Scientist: Our nanobody covers a patch of strands and an adjoining short helix on a DUF6894 domain-containing protein from Phyllobacterium sp. 628.

The target sequence is: MPKFRFVFHEETEREEVTDIELRDHEEALAEARRAALETIIDEVLEGNDPTRWVVRVYNDTEQLIGTIFFVDLLSSAPNPPGL

The starting binder is: EVKLVESGGGLVQPGGSLRLSCAASGSISIFLAIGWYRQTPGKQRDLVADIILGSILDYGDSVKGRFTISRDNTKNTVYLQMNSLKPEDTAVYYCYGEARGSKKYWGQGTQVTVSS

Predicted structure:
């Protein structure tokens, strides 16, 4: 199975989750979006604002396949947040 | 619709420098990420450098330390300063932007050839 690496950019901090086995690029982006939404919920419940966070998804040849922008996920709500 | 137009490509000797420009037909503030990819024939486009949310810089490993990305919001232009060029940097360089709603924008590309 292909392996993926998710890189979370949390303003000045950077965290990686490596060796994520998923079927393809589409599933990897869907999983990254789900992880981002869960992170948003957790951070907001803790009183934090993760609006400027992003997740970058890389495949096992280090090609960037997509970026999940937390601000874009937040704008999907009925009342989009200010930017 | 905003358009991205690259310029500054050309032929240069190894060790030389080039500066690429990407002019947007509208405000570049619409882009959550804006920067440069490159492609050699038969291969996928690879990230060279981009600016994420106006402040996070990401560089491909093979160009880190040699290339510098920057932007000028008043000119709606993004620049790629390429120093210490190598034959391996020969490619078509594309300006790329990603806006809200996963909307993606590509320029037409500019050829960079590093050869003696």
């Amino acid at each position: 199975m292909p392996k993926f690496r998710f890189v979370f950019h949390e303003e000045t901090e950077r965290e990686e989750v490596t060796d994520i086995e998923l079927r393809d690029h589409e599933e990897a982006l869907a999983e990254a979006r789900r992880a981002a939404l869960e992170t948003i919920i957790d951070e907001v419940l803790e009183g934090n604002d993760p609006t400027r966070w992003v997740v970058r998804v890389y495949n096992d040849t280090e090609q960037l396949i997509g970026t999940i922008f937390f601000v874009d996920l937040l704008s999907s709500a009925p009342n989009p947040p200010g930017l | 619709e905003v358009k991205l137009v690259e310029s500054g490509g050309g032929l240069v000797q190894p060790g030389g420098s080039l500066r690429l420009s990407c002019a947007a037909s509208g405000s570049i503030s619409i882009f959550l990420a804006i920067g440069w990819y490159r492609q050699t024939p038969g291969k996928q486009r690879d990230l060279v450098a981009d600016i994420i949310l106006g402040s996070i810089l990401d560089y491909g490993d093979s160009v880190k330390g040699r290339f510098t990305i920057s932007r000028d919001n008043t000119k709606n232009t993004v620049y790629l300063q390429m120093n210490s060029l190598k034959p391996e940097d020969t490619a078509v360089y594309y300006c790329y932007g990603e806006a809200r709603g996963s909307k993606k924008y590509w320029g037409q590309g500019t050829q960079v050839t590093v050869s003696s």

Numbering each chain sequentially, without an antibody scheme, what meets what?

Colleague: All structures and binding effects here are computed, not measured. Binder L32 and A33 in CDR1 lie against target F69. CDR2 covers target H9, R52, V54 and R56, while CDR3 reaches the helix at target V71 and D72.

Scientist: What happens with D58N and R100H in the binder?

Colleague: Predicted binding is far weaker, with no reliable pose. Binder D58 in CDR2 forms a salt bridge with target R56, and R100 in CDR3 forms one with target D72. Losing both charges probably hurts, though their effects cannot be separated.

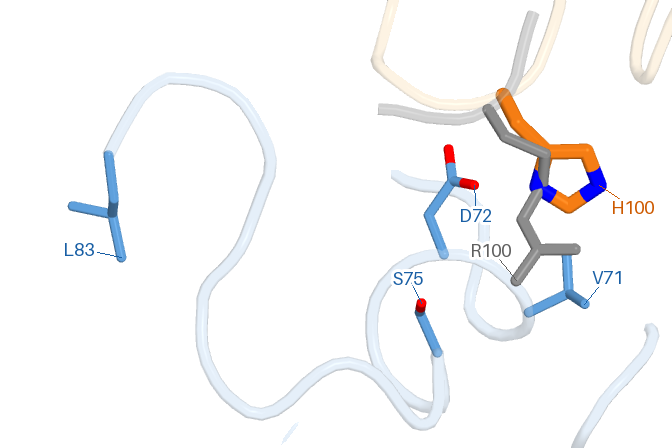
R100H near target V71, D72 and S75, with the old side chain gray, the new one orange and target residues blue. The close-ups each come from a single predicted structure, whose polar contacts are dashed; a bond that most other predictions lack is treated as absent in the text.

Scientist: And L53R with I56R, both in CDR2?

Colleague: This variant is a much poorer predicted binder and has no settled placement. Binder L53 rests against target R52 and V54, and I56 against target H9. Arginines may be unwelcome on a surface already carrying positive charge.

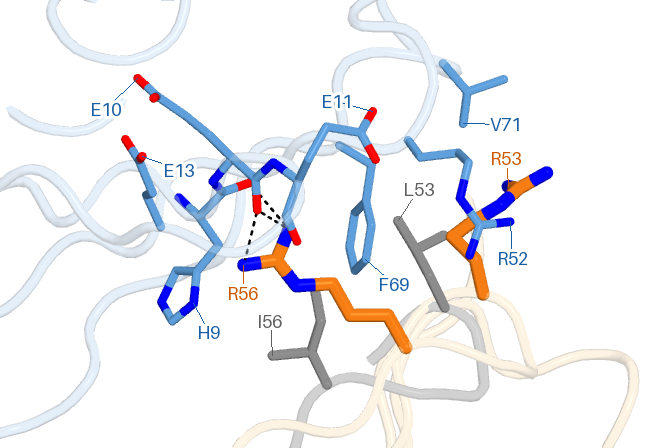
I56R and L53R around target H9, E11, R52 and F69.

Scientist: What about S102R in CDR3?

Colleague: It is predicted to be neutral. The serine only grazes target D72, and the arginine comes near the like-charged target R33 without finding a favorable partner. We keep the starting design as the parent.

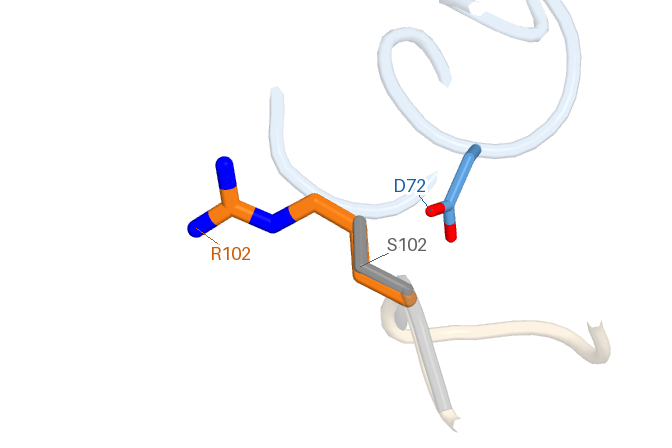
S102R beside target D72.

Scientist: Suppose we combine L32V and S55Y.

Colleague: That is expected to reduce affinity sharply, and no convincing complex emerges. Binder L32 touches target F69 and V71, while S55 in CDR2 hydrogen-bonds to target R52. Valine might fall short, or tyrosine might fit badly; this pair cannot tell us which.

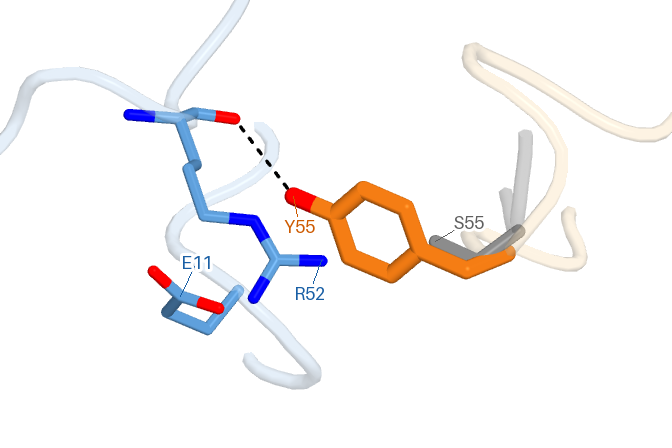
S55Y near target E11 and R52.

Scientist: How do A33I and I52S fare?

Colleague: They are predicted to be strongly deleterious, leaving the pose uncertain. Binder A33 and I52 share target F69, and I52 also meets target V54 and R56. Enlarging the alanine could crowd the ring, while serine gives up hydrophobic surface.

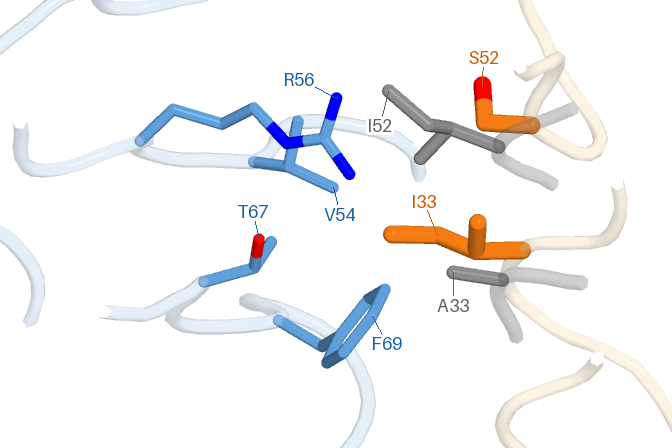
A33I and I52S facing target V54, R56 and F69.

Scientist: And I52L alone?

Colleague: Predicted binding is stronger, so this becomes the parent. Leucine keeps target R56 and F69 but releases V54. Binder L32 gains contact with target D72, while binder A33 and E98 ease away from F69, and binder K64 nears the like-charged target R14. These mixed changes don't clearly explain the gain.

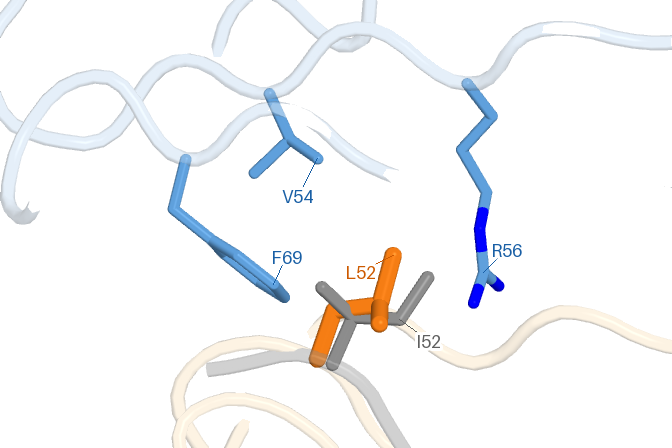
I52L against target V54, R56 and F69.

Scientist: What do L32M and D58R do to that parent?

Colleague: The variant is far inferior by the score, and it docks differently. Binder M32 leaves the target F69 patch for target F8, E15 and V17. Binder R58 hydrogen-bonds to the backbone of target T18, replacing the aspartate's links to target R56 and Y58. Repulsion from R56 may encourage the move.

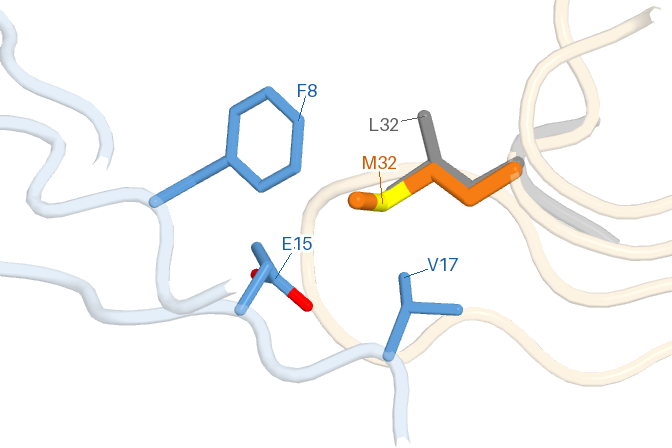
L32M near target F8, E15 and V17, with the old binder laid onto the new pose.

Scientist: How about D50G with L52Y in CDR2?

Colleague: Predicted binding is much weaker, with no dependable binding mode. Glycine removes binder D50's salt bridge to target R56, and tyrosine puts a large ring where leucine fits against target R56 and F69. Either could be responsible.

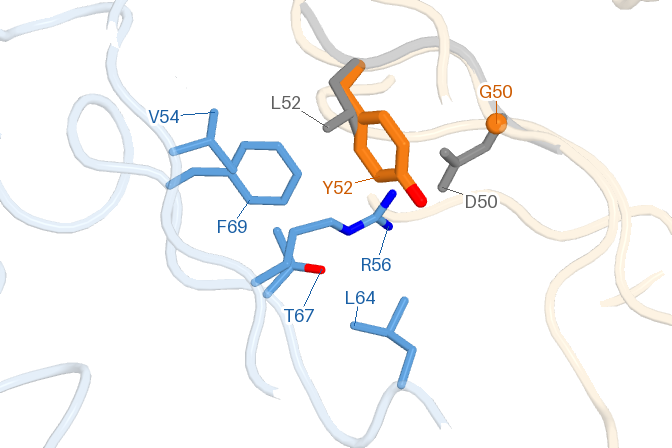
L52Y and D50G near target V54, R56 and F69, with the variant laid onto the parent's pose.

Scientist: What does E98I do in CDR3?

Colleague: It makes a poorer predicted binder. The glutamate only brushes target T67 and F69, whereas isoleucine sits against F69, and binder L32 loses target D72. Added hydrophobic contact apparently does not guarantee a better overall fit.

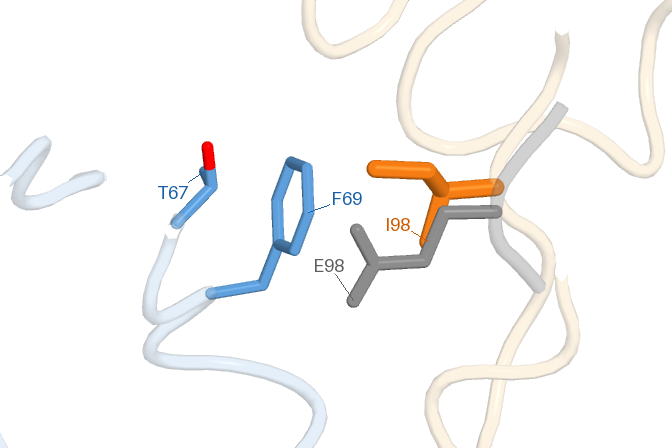
E98I beside target T67 and F69.

Scientist: And L52I together with L53G?

Colleague: The pair is expected to reduce affinity greatly. Binder I52 meets target H9, V54 and R56 but leaves F69. Glycine loses L53's contacts with target R52, V54 and F69, including a backbone hydrogen bond to R52. Undoing the earlier gain probably compounds the loss of that side chain.

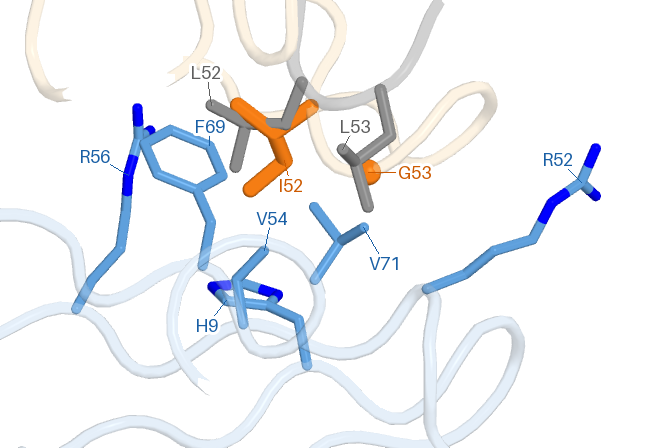
L52I and L53G around target R52, V54, R56 and F69.

Scientist: What about S55Y by itself?

Colleague: It is predicted to be neutral, so the parent stays. Serine hardly reaches target R52 here; tyrosine lies against target E11 and R52 and hydrogen-bonds to the R52 backbone. This tolerance casts suspicion on L32V in the earlier pair, although the parent differs.

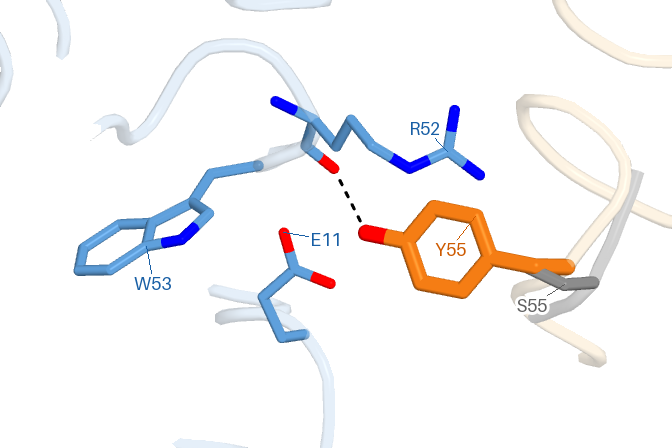
S55Y beside target E11, R52 and W53.

Scientist: And S55Y combined with L52V?

Colleague: This is a better predicted binder, and both mutations carry forward. Binder V52 keeps target F69 but releases R56. Binder Y55 now nestles against target H9, E11 and R52, hydrogen-bonding to their backbones. Since tyrosine alone changes little, the smaller valine may let it seat more fully, though valine could also help independently.

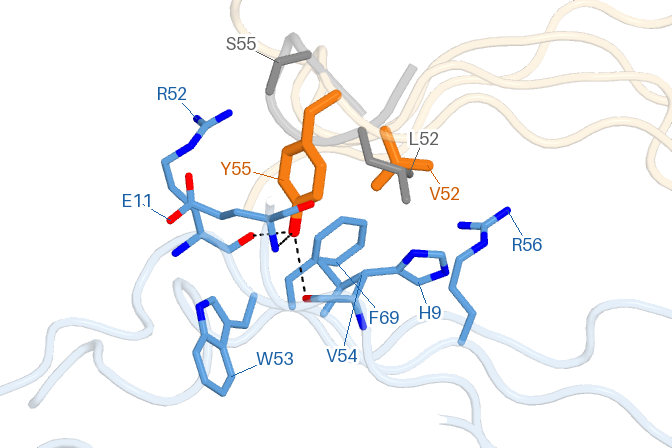
S55Y and L52V among target H9, E11, R52 and F69.

Scientist: What follows from V52I and E98T?

Colleague: Predicted binding is far weaker. Binder I52 adds contact with target V54 and R56, but binder Y55 loses target H9, and T98 scarcely reaches F69, which the glutamate touches. Binder D61 also approaches the like-charged target E62. Extra bulk at position 52 may unseat the tyrosine, but threonine could share the blame.

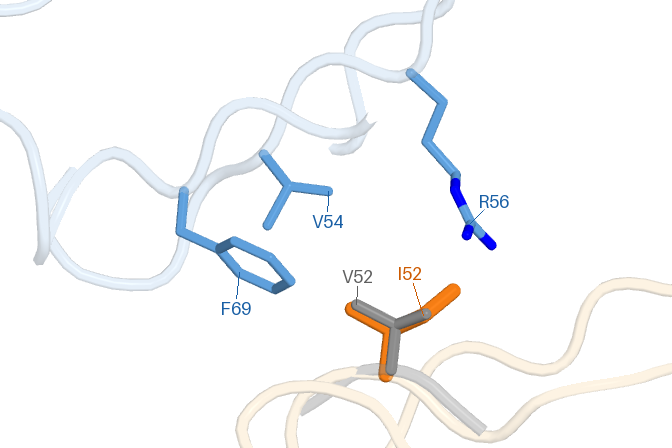
V52I against target V54, R56 and F69.

Scientist: How do L53M and D58E compare?

Colleague: Together they are expected to enhance affinity, giving a new parent. Binder M53 retains leucine's contacts and extends to P80 and L83 in the target's tail, while framework residue N73 of the binder hydrogen-bonds to the L83 backbone. Binder E58 preserves the salt bridge to target R56 and hydrogen bond to target Y58, and now also leans on that ring. Longer reach may help at either position.

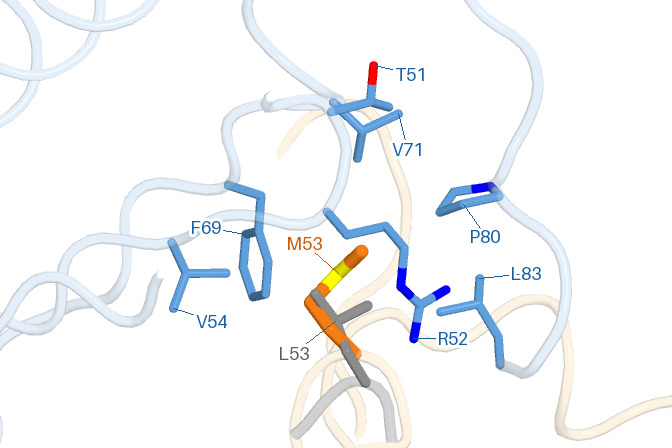
L53M among target R52, V54, F69, P80 and L83.

Scientist: What if we make Y55S and E98I?

Colleague: That is predicted to be strongly deleterious. Serine surrenders the tyrosine's hydrogen bonds to the target H9, E11 and R52 backbones, and binder M53 loses the tail. Binder I98 touches target F69, as glutamate does. E98I was unfavorable alone on an earlier parent, so both mutations may contribute.

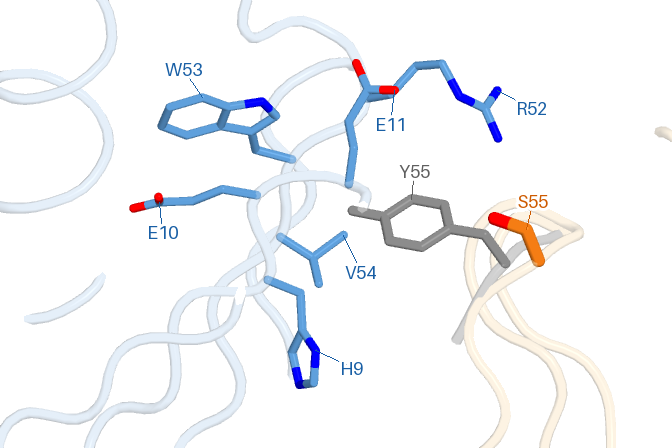
Y55S near target H9, E11 and R52.

Scientist: And I30V in CDR1?

Colleague: Predicted binding is essentially unchanged, and we keep the parent. Isoleucine just skims target N79, and valine has no lasting contact. Binder M53 and N73 lose the tail, while V52 regains target F69 and Y55 lies closer to target H9. Those tail contacts therefore look replaceable.

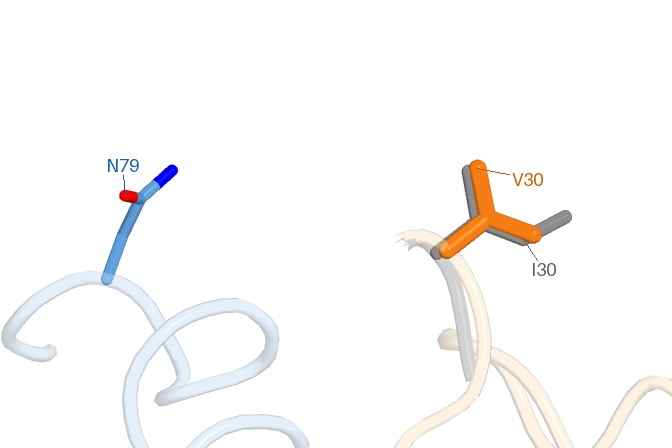
I30V near target N79.

Scientist: What about V52N with R100Q?

Colleague: The variant is far inferior by the score, and its pose shifts. In the parent, binder R100 forms a salt bridge with target D72 and hydrogen-bonds to target N79 and the backbones of V71, L74 and A77. Glutamine offers only a hydrogen bond to target S75. Polar N52 also loses valine's hold on target V54, so either change could loosen the interface.

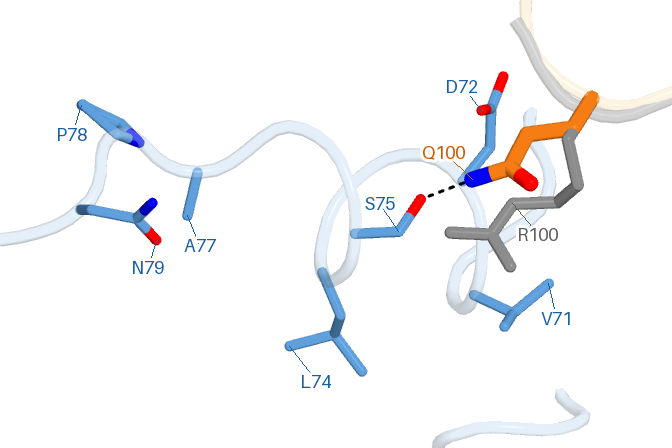
R100Q near target V71, D72, L74, S75, A77 and N79.

Scientist: And L32F with R100Y?

Colleague: They give a much poorer predicted binder, with no trustworthy pose. Phenylalanine may crowd target F69 and V71 where leucine fits. Tyrosine lacks the arginine's positive charge for target D72 and its fan of hydrogen-bond donors for the helix end.

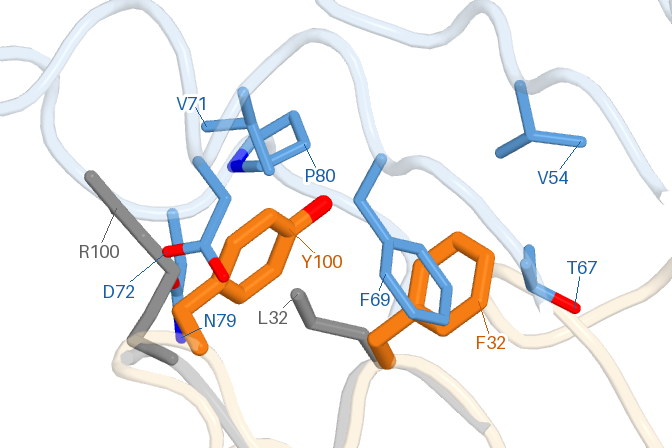
R100Y and L32F near target F69, V71, D72 and N79, with the variant laid onto the parent's pose.

Scientist: What happens with Y55F and E58W?

Colleague: They are expected to reduce affinity substantially. Binder F55 still rests on target E11 and R52 but, lacking the hydroxyl, loses the backbone hydrogen bonds. Binder W58 keeps target Y58 but forfeits the salt bridge to target R56. Rings apparently cannot replace these polar interactions, though neither mutation is isolated.

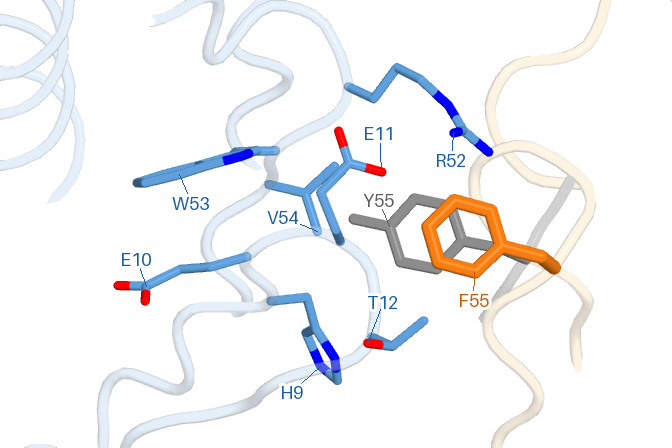
Y55F beside target H9, E11 and R52.

Scientist: Which design is best overall?

Colleague: The one carrying I52V, L53M, S55Y and D58E, all in CDR2. Its predicted binding is far stronger than the starting design's, and its modelled interface is confident.

Its sequence is: EVKLVESGGGLVQPGGSLRLSCAASGSISIFLAIGWYRQTPGKQRDLVADIVMGYILEYGDSVKGRFTISRDNTKNTVYLQMNSLKPEDTAVYYCYGEARGSKKYWGQGTQVTVSS

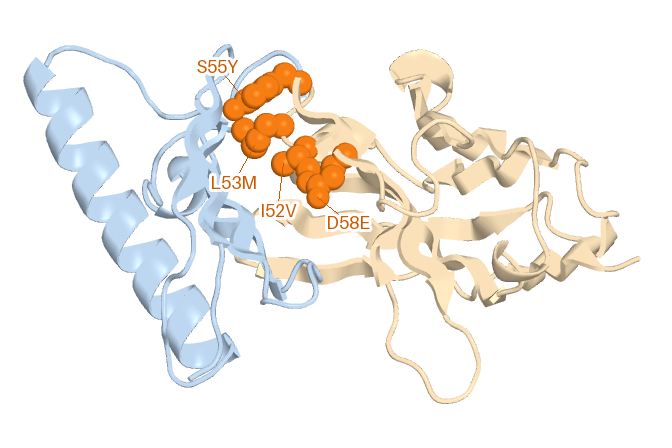
The final complex, with the target pale blue, the binder pale orange and side chains that differ from the start as orange spheres.

Scientist: So what does this target want from a binder?

Colleague: The predictions favor acidic residues at binder positions 50 and 58 facing target R56, and arginine at 100 to pair with target D72 and hydrogen-bond around the helix end. Between these charges, they favor modest hydrophobic side chains over target V54, F69 and V71: leucine at 32, alanine at 33, valine at 52 and methionine at 53. With that valine, tyrosine at 55 can reach the backbone of target H9, E11 and R52. Binder positions 30 and 102 tolerate the substitutions tried.

Much of this evidence comes from paired mutations, so individual contributions remain uncertain. Still, the predictions argue against removing the salt bridges or the tyrosine hydroxyl, adding arginines to CDR2, placing bulky or polar residues at 52, or trading binder E98 for isoleucine merely to cover target F69.